A site built mostly from loops poses a mixed chemical problem: a binder has to cover greasy side chains while accommodating exposed backbone and nearby charges. Here that surface belongs to limonene-1,2-epoxide hydrolase from Nocardia, and the binder is an 89-residue minibinder. Every structure, gain, loss and neutral result below is a computational estimate, not a measurement.

Target sequence: MRAVIETFYDRTSAKDMAGVLDLCTDDLRMRIPFDPVVAVREVNGKEVLRDISQQALQMYDSYRQIVTSIEPMLDPNVWLVTVKGDLVVRSTGLPYRNDYLTVFRFRDGKIAEWVTYHDPIRQLVAFGVDRLPPAE

Starting binder: SRRWALYMLARLIEYLVRHGAELKPVASQTTDFSIAFNFYRPFLSPEDAARVQRLVDRGKAIKADDEEAKRELKRLMEQALEIVERAAR

Modelled complex:
């Protein structure tokens, strides 16, 4: 499972989403609960994720993710990963640096779910967003 | 949510209106405009999406990169911003 996670980030940094999805179950679930820019915060299924990730990747000129730790949780199918992102936003030309916490859930040696948490303020700033909507 | 998504599209277009001409050629600004619109398109009504698509298409038709071309693209993006702001309310 550690090697699958390492391969996941190597392929993600290379923008090889087909190779990332080969590591996943067909019924993959993905969530990014705090994402203020990508409007879809939950994705169900590989093909939906492929389409959304391709669109989202177009927003960045550079997309680097550097793994800082990989730790198993008490459930051996659940892994906690910390990552530093070092990206450049296409529209603004601004650097976007963030810290990510991702929880992976495995089933039958494949990634069945991941949830990523990050700082939404750093992302908004990098996209040149200077105003927030009223609370909902 | 739809409101949050359209608010974000409006902010991305607004950034291009305010800063695009000083940062990038017309073709590059139009590409950024198109990318932002395409990503958020599902949150607009079919009518509003068609209106903004026509503005994007007009931007793509601008082949010059002089000051007049930059002003024309800015006007197109300002019209798109108004549509999106209204839809976000």

Each trial makes one or more substitutions in the baseline, the best binder so far.

What is the net effect on binding of I35→M, where the isoleucine in helix 2 rests against target Q58 and R90? A net loss is predicted. Methionine keeps the Q58 contact but loses R90, so the branched side chain may fit this spot better.

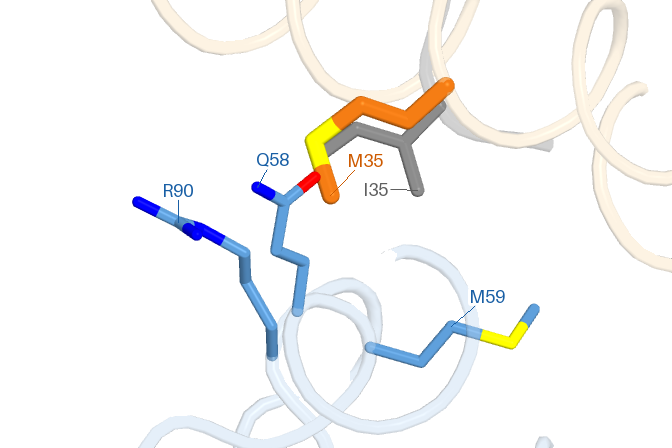
I35→M beside target Q58, M59 and R90, with the old side chain gray, the new one orange and target residues blue. These views use one predicted model apiece and draw its polar contacts as dashes; a bond that most other predictions lack is treated as absent in the text.

Is S1→K + Y7→Q + E14→W a stronger binder, a weaker one or no different? In the baseline, S1 hydrogen-bonds to target E136, Y7 lies along target R131 to P133 with backbone hydrogen bonds, and E14 forms a salt bridge with target R131. The prediction is much weaker. The variant cannot be placed reliably, and no single substitution can be blamed.

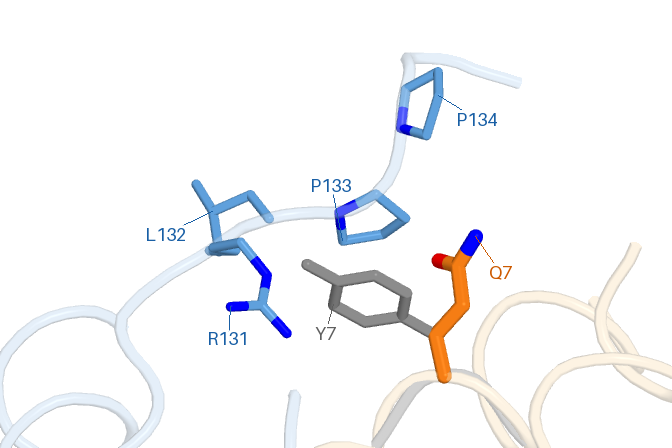
Y7→Q, overlaid on the earlier pose, with target R131 to P134.

Is R3→L good or bad for binding, given that the arginine only grazes target P134 and E136? Very bad, by prediction. No dependable binding arrangement emerges, a result that the arginine's faint contacts do not explain.

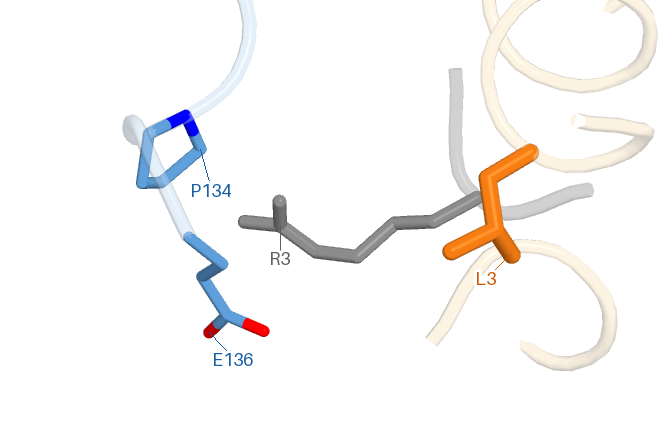
R3→L near target P134 and E136.

Does R3→L + A5→V + F39→I improve binding? Binder R3 skims target P134 and E136, A5 skims target A39, and F39 sits among target V38, Q55, A56 and M59. No, predicted binding is far worse, and the pose is uncertain. R3→L does as much alone, so this says little about the other two.

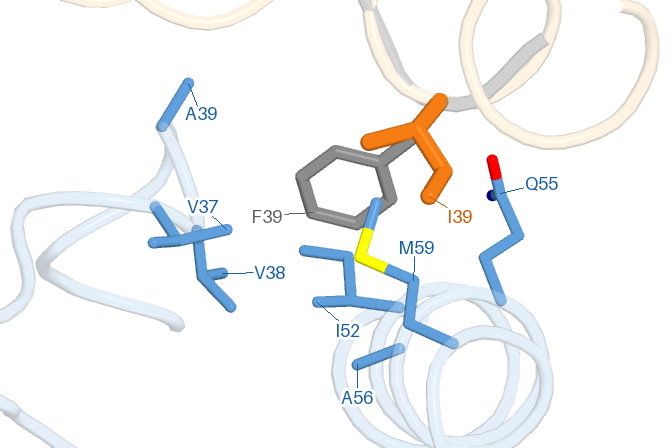
F39→I, overlaid on the earlier pose, with target V38, Q55, A56 and M59.

What is the net effect of Y7→I? This helix 1 tyrosine covers target L132 and P133 and hydrogen-bonds to the backbone of R131 and L132. The computed loss is large, leaving no reliable pose. Isoleucine probably cannot span the loop as a broad ring does.

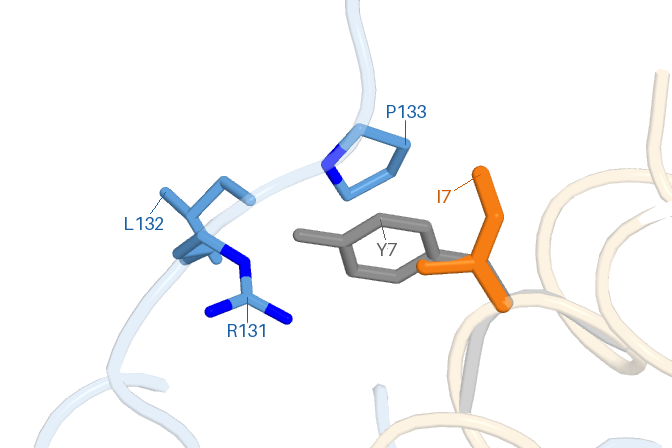
Y7→I, overlaid on the earlier pose, with target R131, L132 and P133.

Stronger, weaker or unchanged: where does Y15→F belong, with the tyrosine leaning on target T92 and G128? It is predicted to be stronger and becomes the baseline. Phenylalanine touches the same residues, which suggests that the ring does the work and the hydroxyl may be costly to bury.

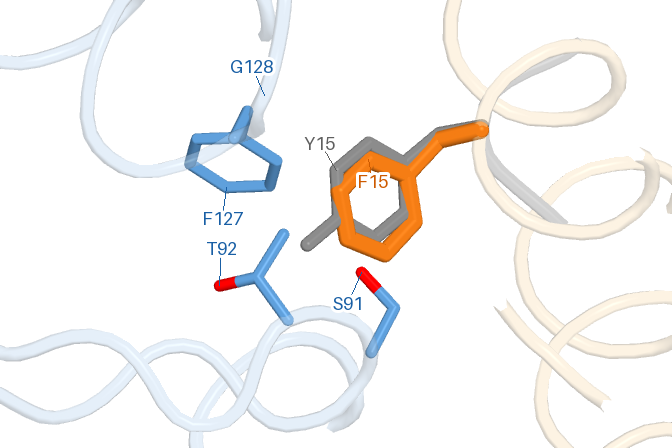
Y15→F beside target S91, T92, F127 and G128.

Is Y7→F + K24→G + D32→N good or bad for binding? Y7 contacts target R131 to P133, K24 hydrogen-bonds to the backbone of target R90, and D32 pairs with that arginine's charge while touching target S91. The predicted effect is very bad, with no trustworthy placement. All three remove a hydrogen-bonding group or a charge, but their effects cannot be separated.

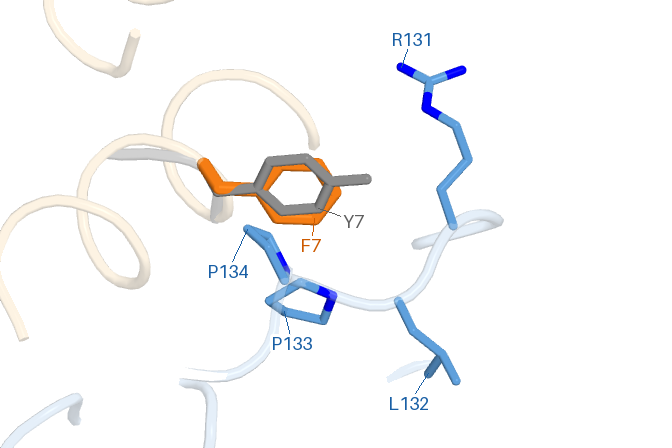
Y7→F, overlaid on the earlier pose, with target R131 to P134.

Does W4→R + P25→D + A36→F improve binding? W4 touches target P36 and P133 and hydrogen-bonds to the P36 backbone, while binder P25 and A36 make no lasting contact. Yes, predicted binding improves, and all three are carried forward.

R4 keeps target P133, hydrogen-bonds to the P134 backbone and forms a salt bridge with E136, despite the target's positive R41 nearby. F36 reaches target M59, S91 and F127, while D25 remains uninvolved. Binder M8 also gains target P36, and F39 gains target I52. The new charge pair, the added hydrophobic cover or both could be responsible.

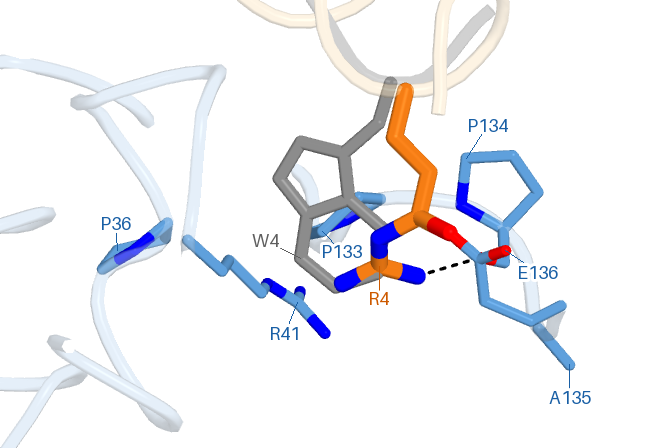
W4→R with target P36, R41 and P133 to E136.

What is the net effect of E14→D + F15→L + L16→Q? E14 pairs with target R131, F15 lies on target T92 and G128, and L16 brushes target S91. A large loss is predicted. D14 loses the salt bridge, L15 retains only G128, Q16 still brushes S91, and binder F36 parts from target F127. Shorter reach at positions 14 and 15 is a plausible cause.

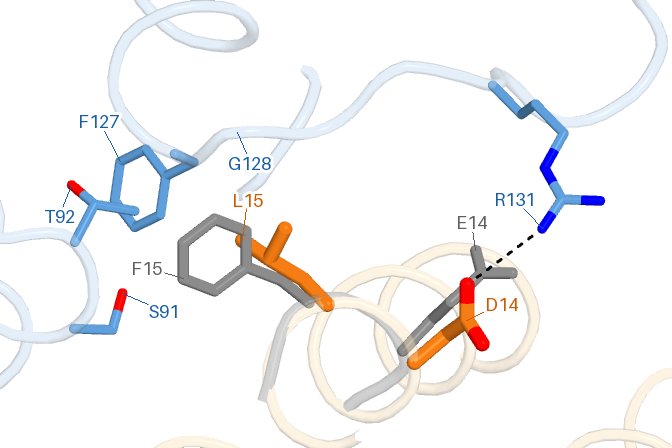
F15→L and E14→D with target T92, F127, G128 and R131.

Does F39→W give a stronger, weaker or unchanged binder? The phenylalanine nestles among target V38, I52, Q55, A56 and M59. The modelled binder is weaker. Tryptophan keeps those neighbours and adds target A39 and a hydrogen bond to the V37 backbone. Elsewhere, binder R3 gains target P134 but M8 loses target P36, so the bigger ring may disturb the wider fit.

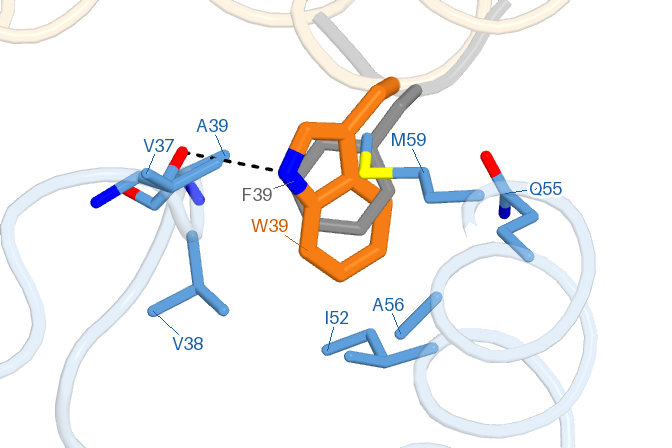
F39→W among target V37 to A39, I52, Q55, A56 and M59.

Is F43→Y good or bad for binding, where the ring meets target A39? Neither, as computed, and the baseline stays. Tyrosine makes only glancing contact with A39, suggesting that this contact contributes little.

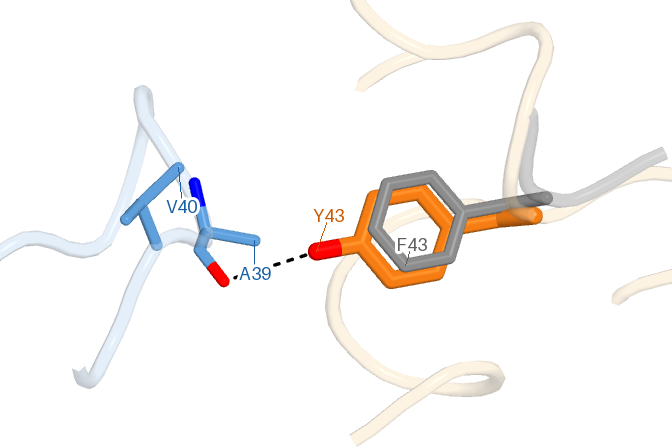
F43→Y beside target A39 and V40.

Does F15→L alone improve binding, replacing the ring against target T92 and G128? No, it is predicted to be far worse, and the binder has no convincing position. With tyrosine and phenylalanine both accommodated, the likely requirement is a flat aromatic face.

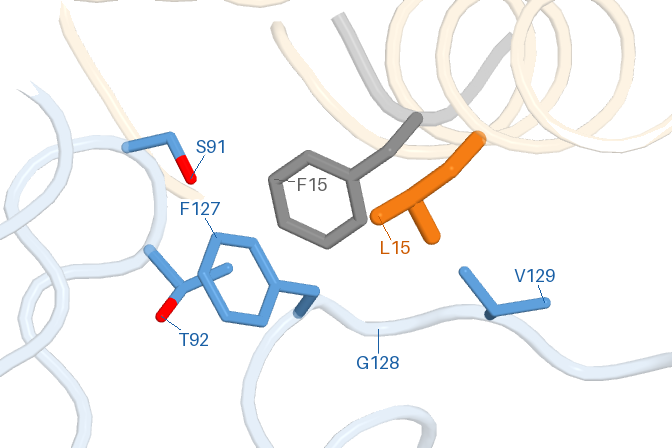
F15→L with target S91, T92 and F127 to V129.

What net effect follows from Y7→N? The tyrosine now covers target L132 to P134 and hydrogen-bonds to the L132 backbone. A large loss is computed, and the pose is unresolved. Asparagine can form hydrogen bonds, but presumably lacks the necessary reach and surface.

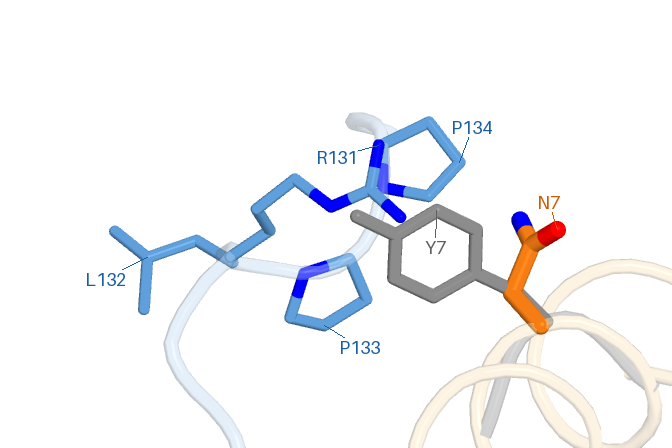
Y7→N, overlaid on the earlier pose, with target R131 to P134.

Is the binder stronger, weaker or unchanged after A5→V, where the alanine scarcely reaches target A39? Predicted binding is about the same, so alanine stays. Valine makes fuller contact with A39, apparently too small a gain to matter.

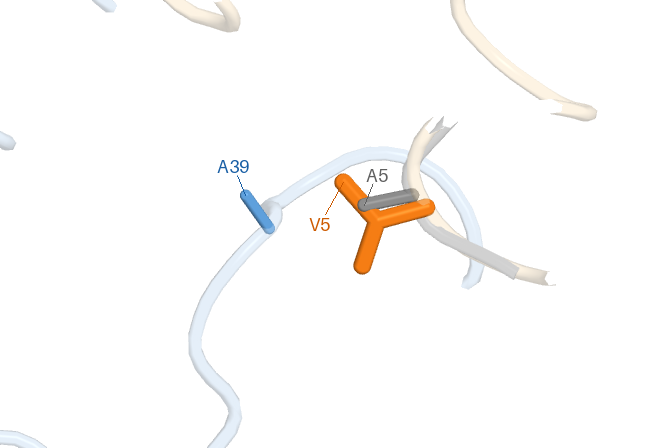
A5→V beside target A39.

Is Y7→W good or bad for binding, given the tyrosine's contact with target L132 to P134 and its backbone hydrogen bond? Good, by prediction, and it joins the baseline. Tryptophan gives up the hydrogen bond but spreads over target V129 and R131 to P134. Binder M8 gains target V37, while F36 loses target F127. Broad aromatic coverage seems to matter more than that bond, which fits the losses with isoleucine and asparagine.

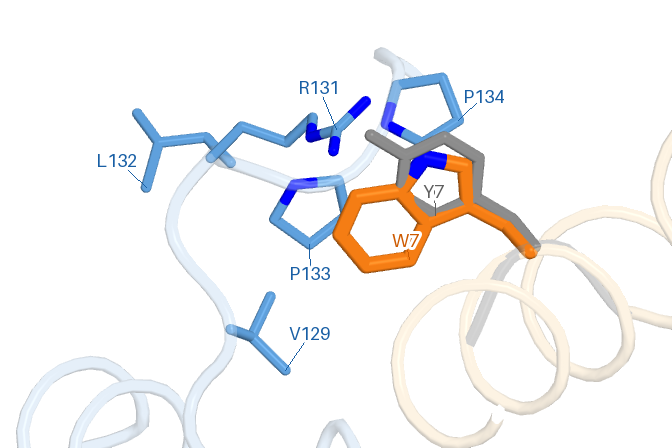
Y7→W with target V129 and R131 to P134.

Does E14→W improve binding? The glutamate forms a salt bridge with target R131 but also lies near the like charge of target D130. No, modelled binding is far worse. The binder shifts, W14 only grazes target Q55, R4 loses target P133, and M8 loses target V37 and V129. The salt bridge may help hold helix 1 in register, though the added bulk could also be to blame.

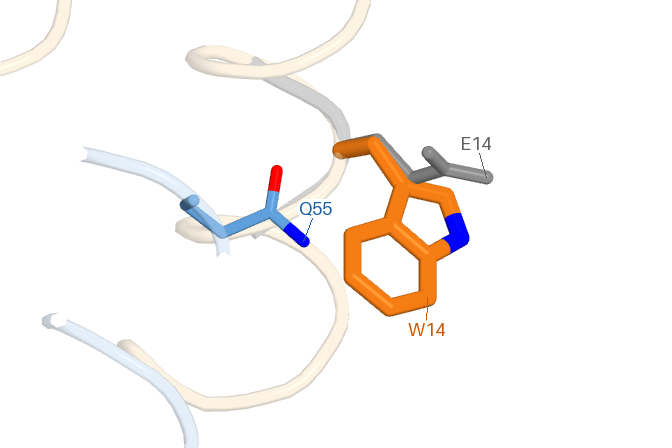
E14→W near target Q55, with the old binder overlaid on the new pose.

What is the net effect of E14→I + K24→M + F39→L? E14 pairs with target R131, K24 bonds to the backbone of target R90, and F39 spans target V38, I52, Q55, A56 and M59. The predicted loss is large. I14 has no stable partner, M24 skims target S91, and L39 keeps only M59. A new salt bridge from binder R11 to target D130 apparently cannot offset the combined losses.

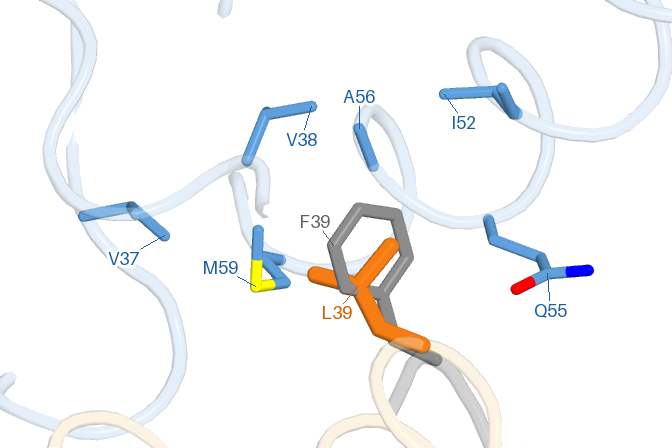
F39→L among target V37, V38, I52, Q55, A56 and M59.

Stronger, weaker or no change: which describes F15→L + F39→M + F43→Y? F15 covers target T92 and G128, F39 fills the hollow between target V38 and M59, and F43 brushes target A39 and V40. Much weaker is the prediction. L15 makes only faint contacts and M39 loses target V38 and I52, although Y43 hydrogen-bonds to the backbone of target A39. F15→L, already damaging alone, may be explanation enough.

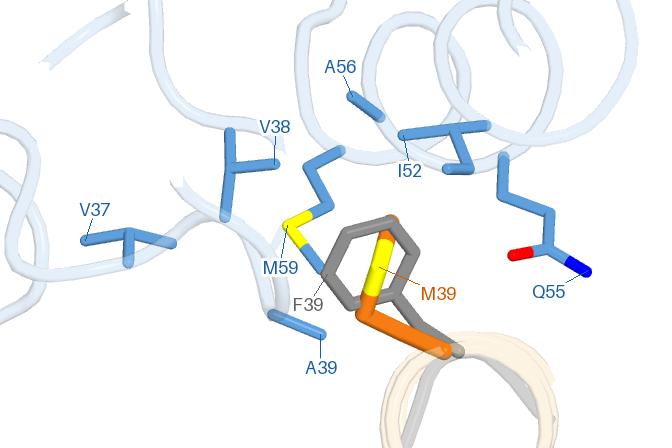
F39→M among target V37 to A39, I52, Q55, A56 and M59.

Is F39→H good or bad for binding, in the hollow lined by target V38, I52, Q55, A56 and M59? Neither, as modelled, so phenylalanine remains. Histidine touches target V38, A39 and M59 and hydrogen-bonds to Q55 and the A39 backbone. Binder R4, Y40 and F43 pick up target R41, A39 and V40, respectively. These additions may balance the lost contact with I52 and A56.

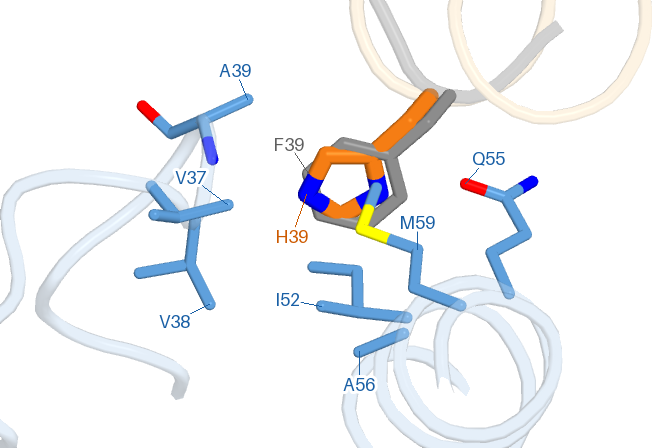
F39→H among target V37 to A39, I52, Q55, A56 and M59.

The best design overall carries W4→R + Y7→W + Y15→F + P25→D + A36→F. It is predicted to bind far better than the starting binder, and its interface is modelled with confidence.

Final binder: SRRRALWMLARLIEFLVRHGAELKDVASQTTDFSIFFNFYRPFLSPEDAARVQRLVDRGKAIKADDEEAKRELKRLMEQALEIVERAAR

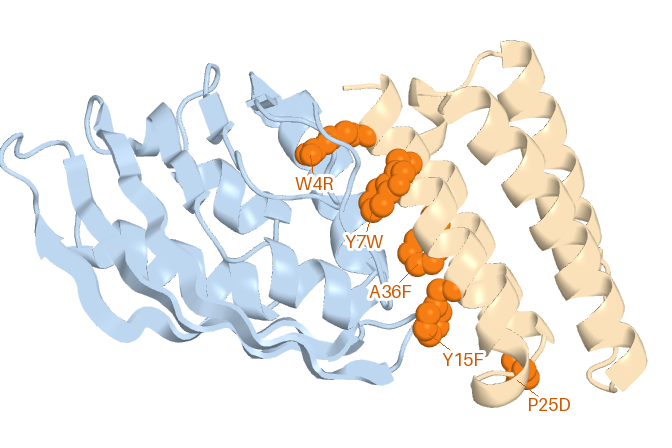
The final complex, with the target pale blue, the binder pale orange and side chains that differ from the start as orange spheres.

The predictions favor aromatic faces against this target's loops. On binder helix 1, that means tryptophan at position 7 along target V129 and R131 to P134, and phenylalanine at 15 over target T92 and G128. Between them, M8 and L12 supply hydrophobic contact, though neither is varied. On helix 2, position 39 suits a medium-sized ring, either phenylalanine or histidine, and position 35 prefers isoleucine to methionine.

Charge pairs surround this core: binder E14 with target R131, binder D32 with target R90, and binder R4 with target E136. R4 and F36 are supported only as part of a group with D25. The predictions argue against small or aliphatic side chains at 7, leucine at 15, tryptophan at 14 or 39, and leucine in place of R3, however peripheral that arginine looks. Positions 5 and 43 tolerate modest changes without a predicted gain.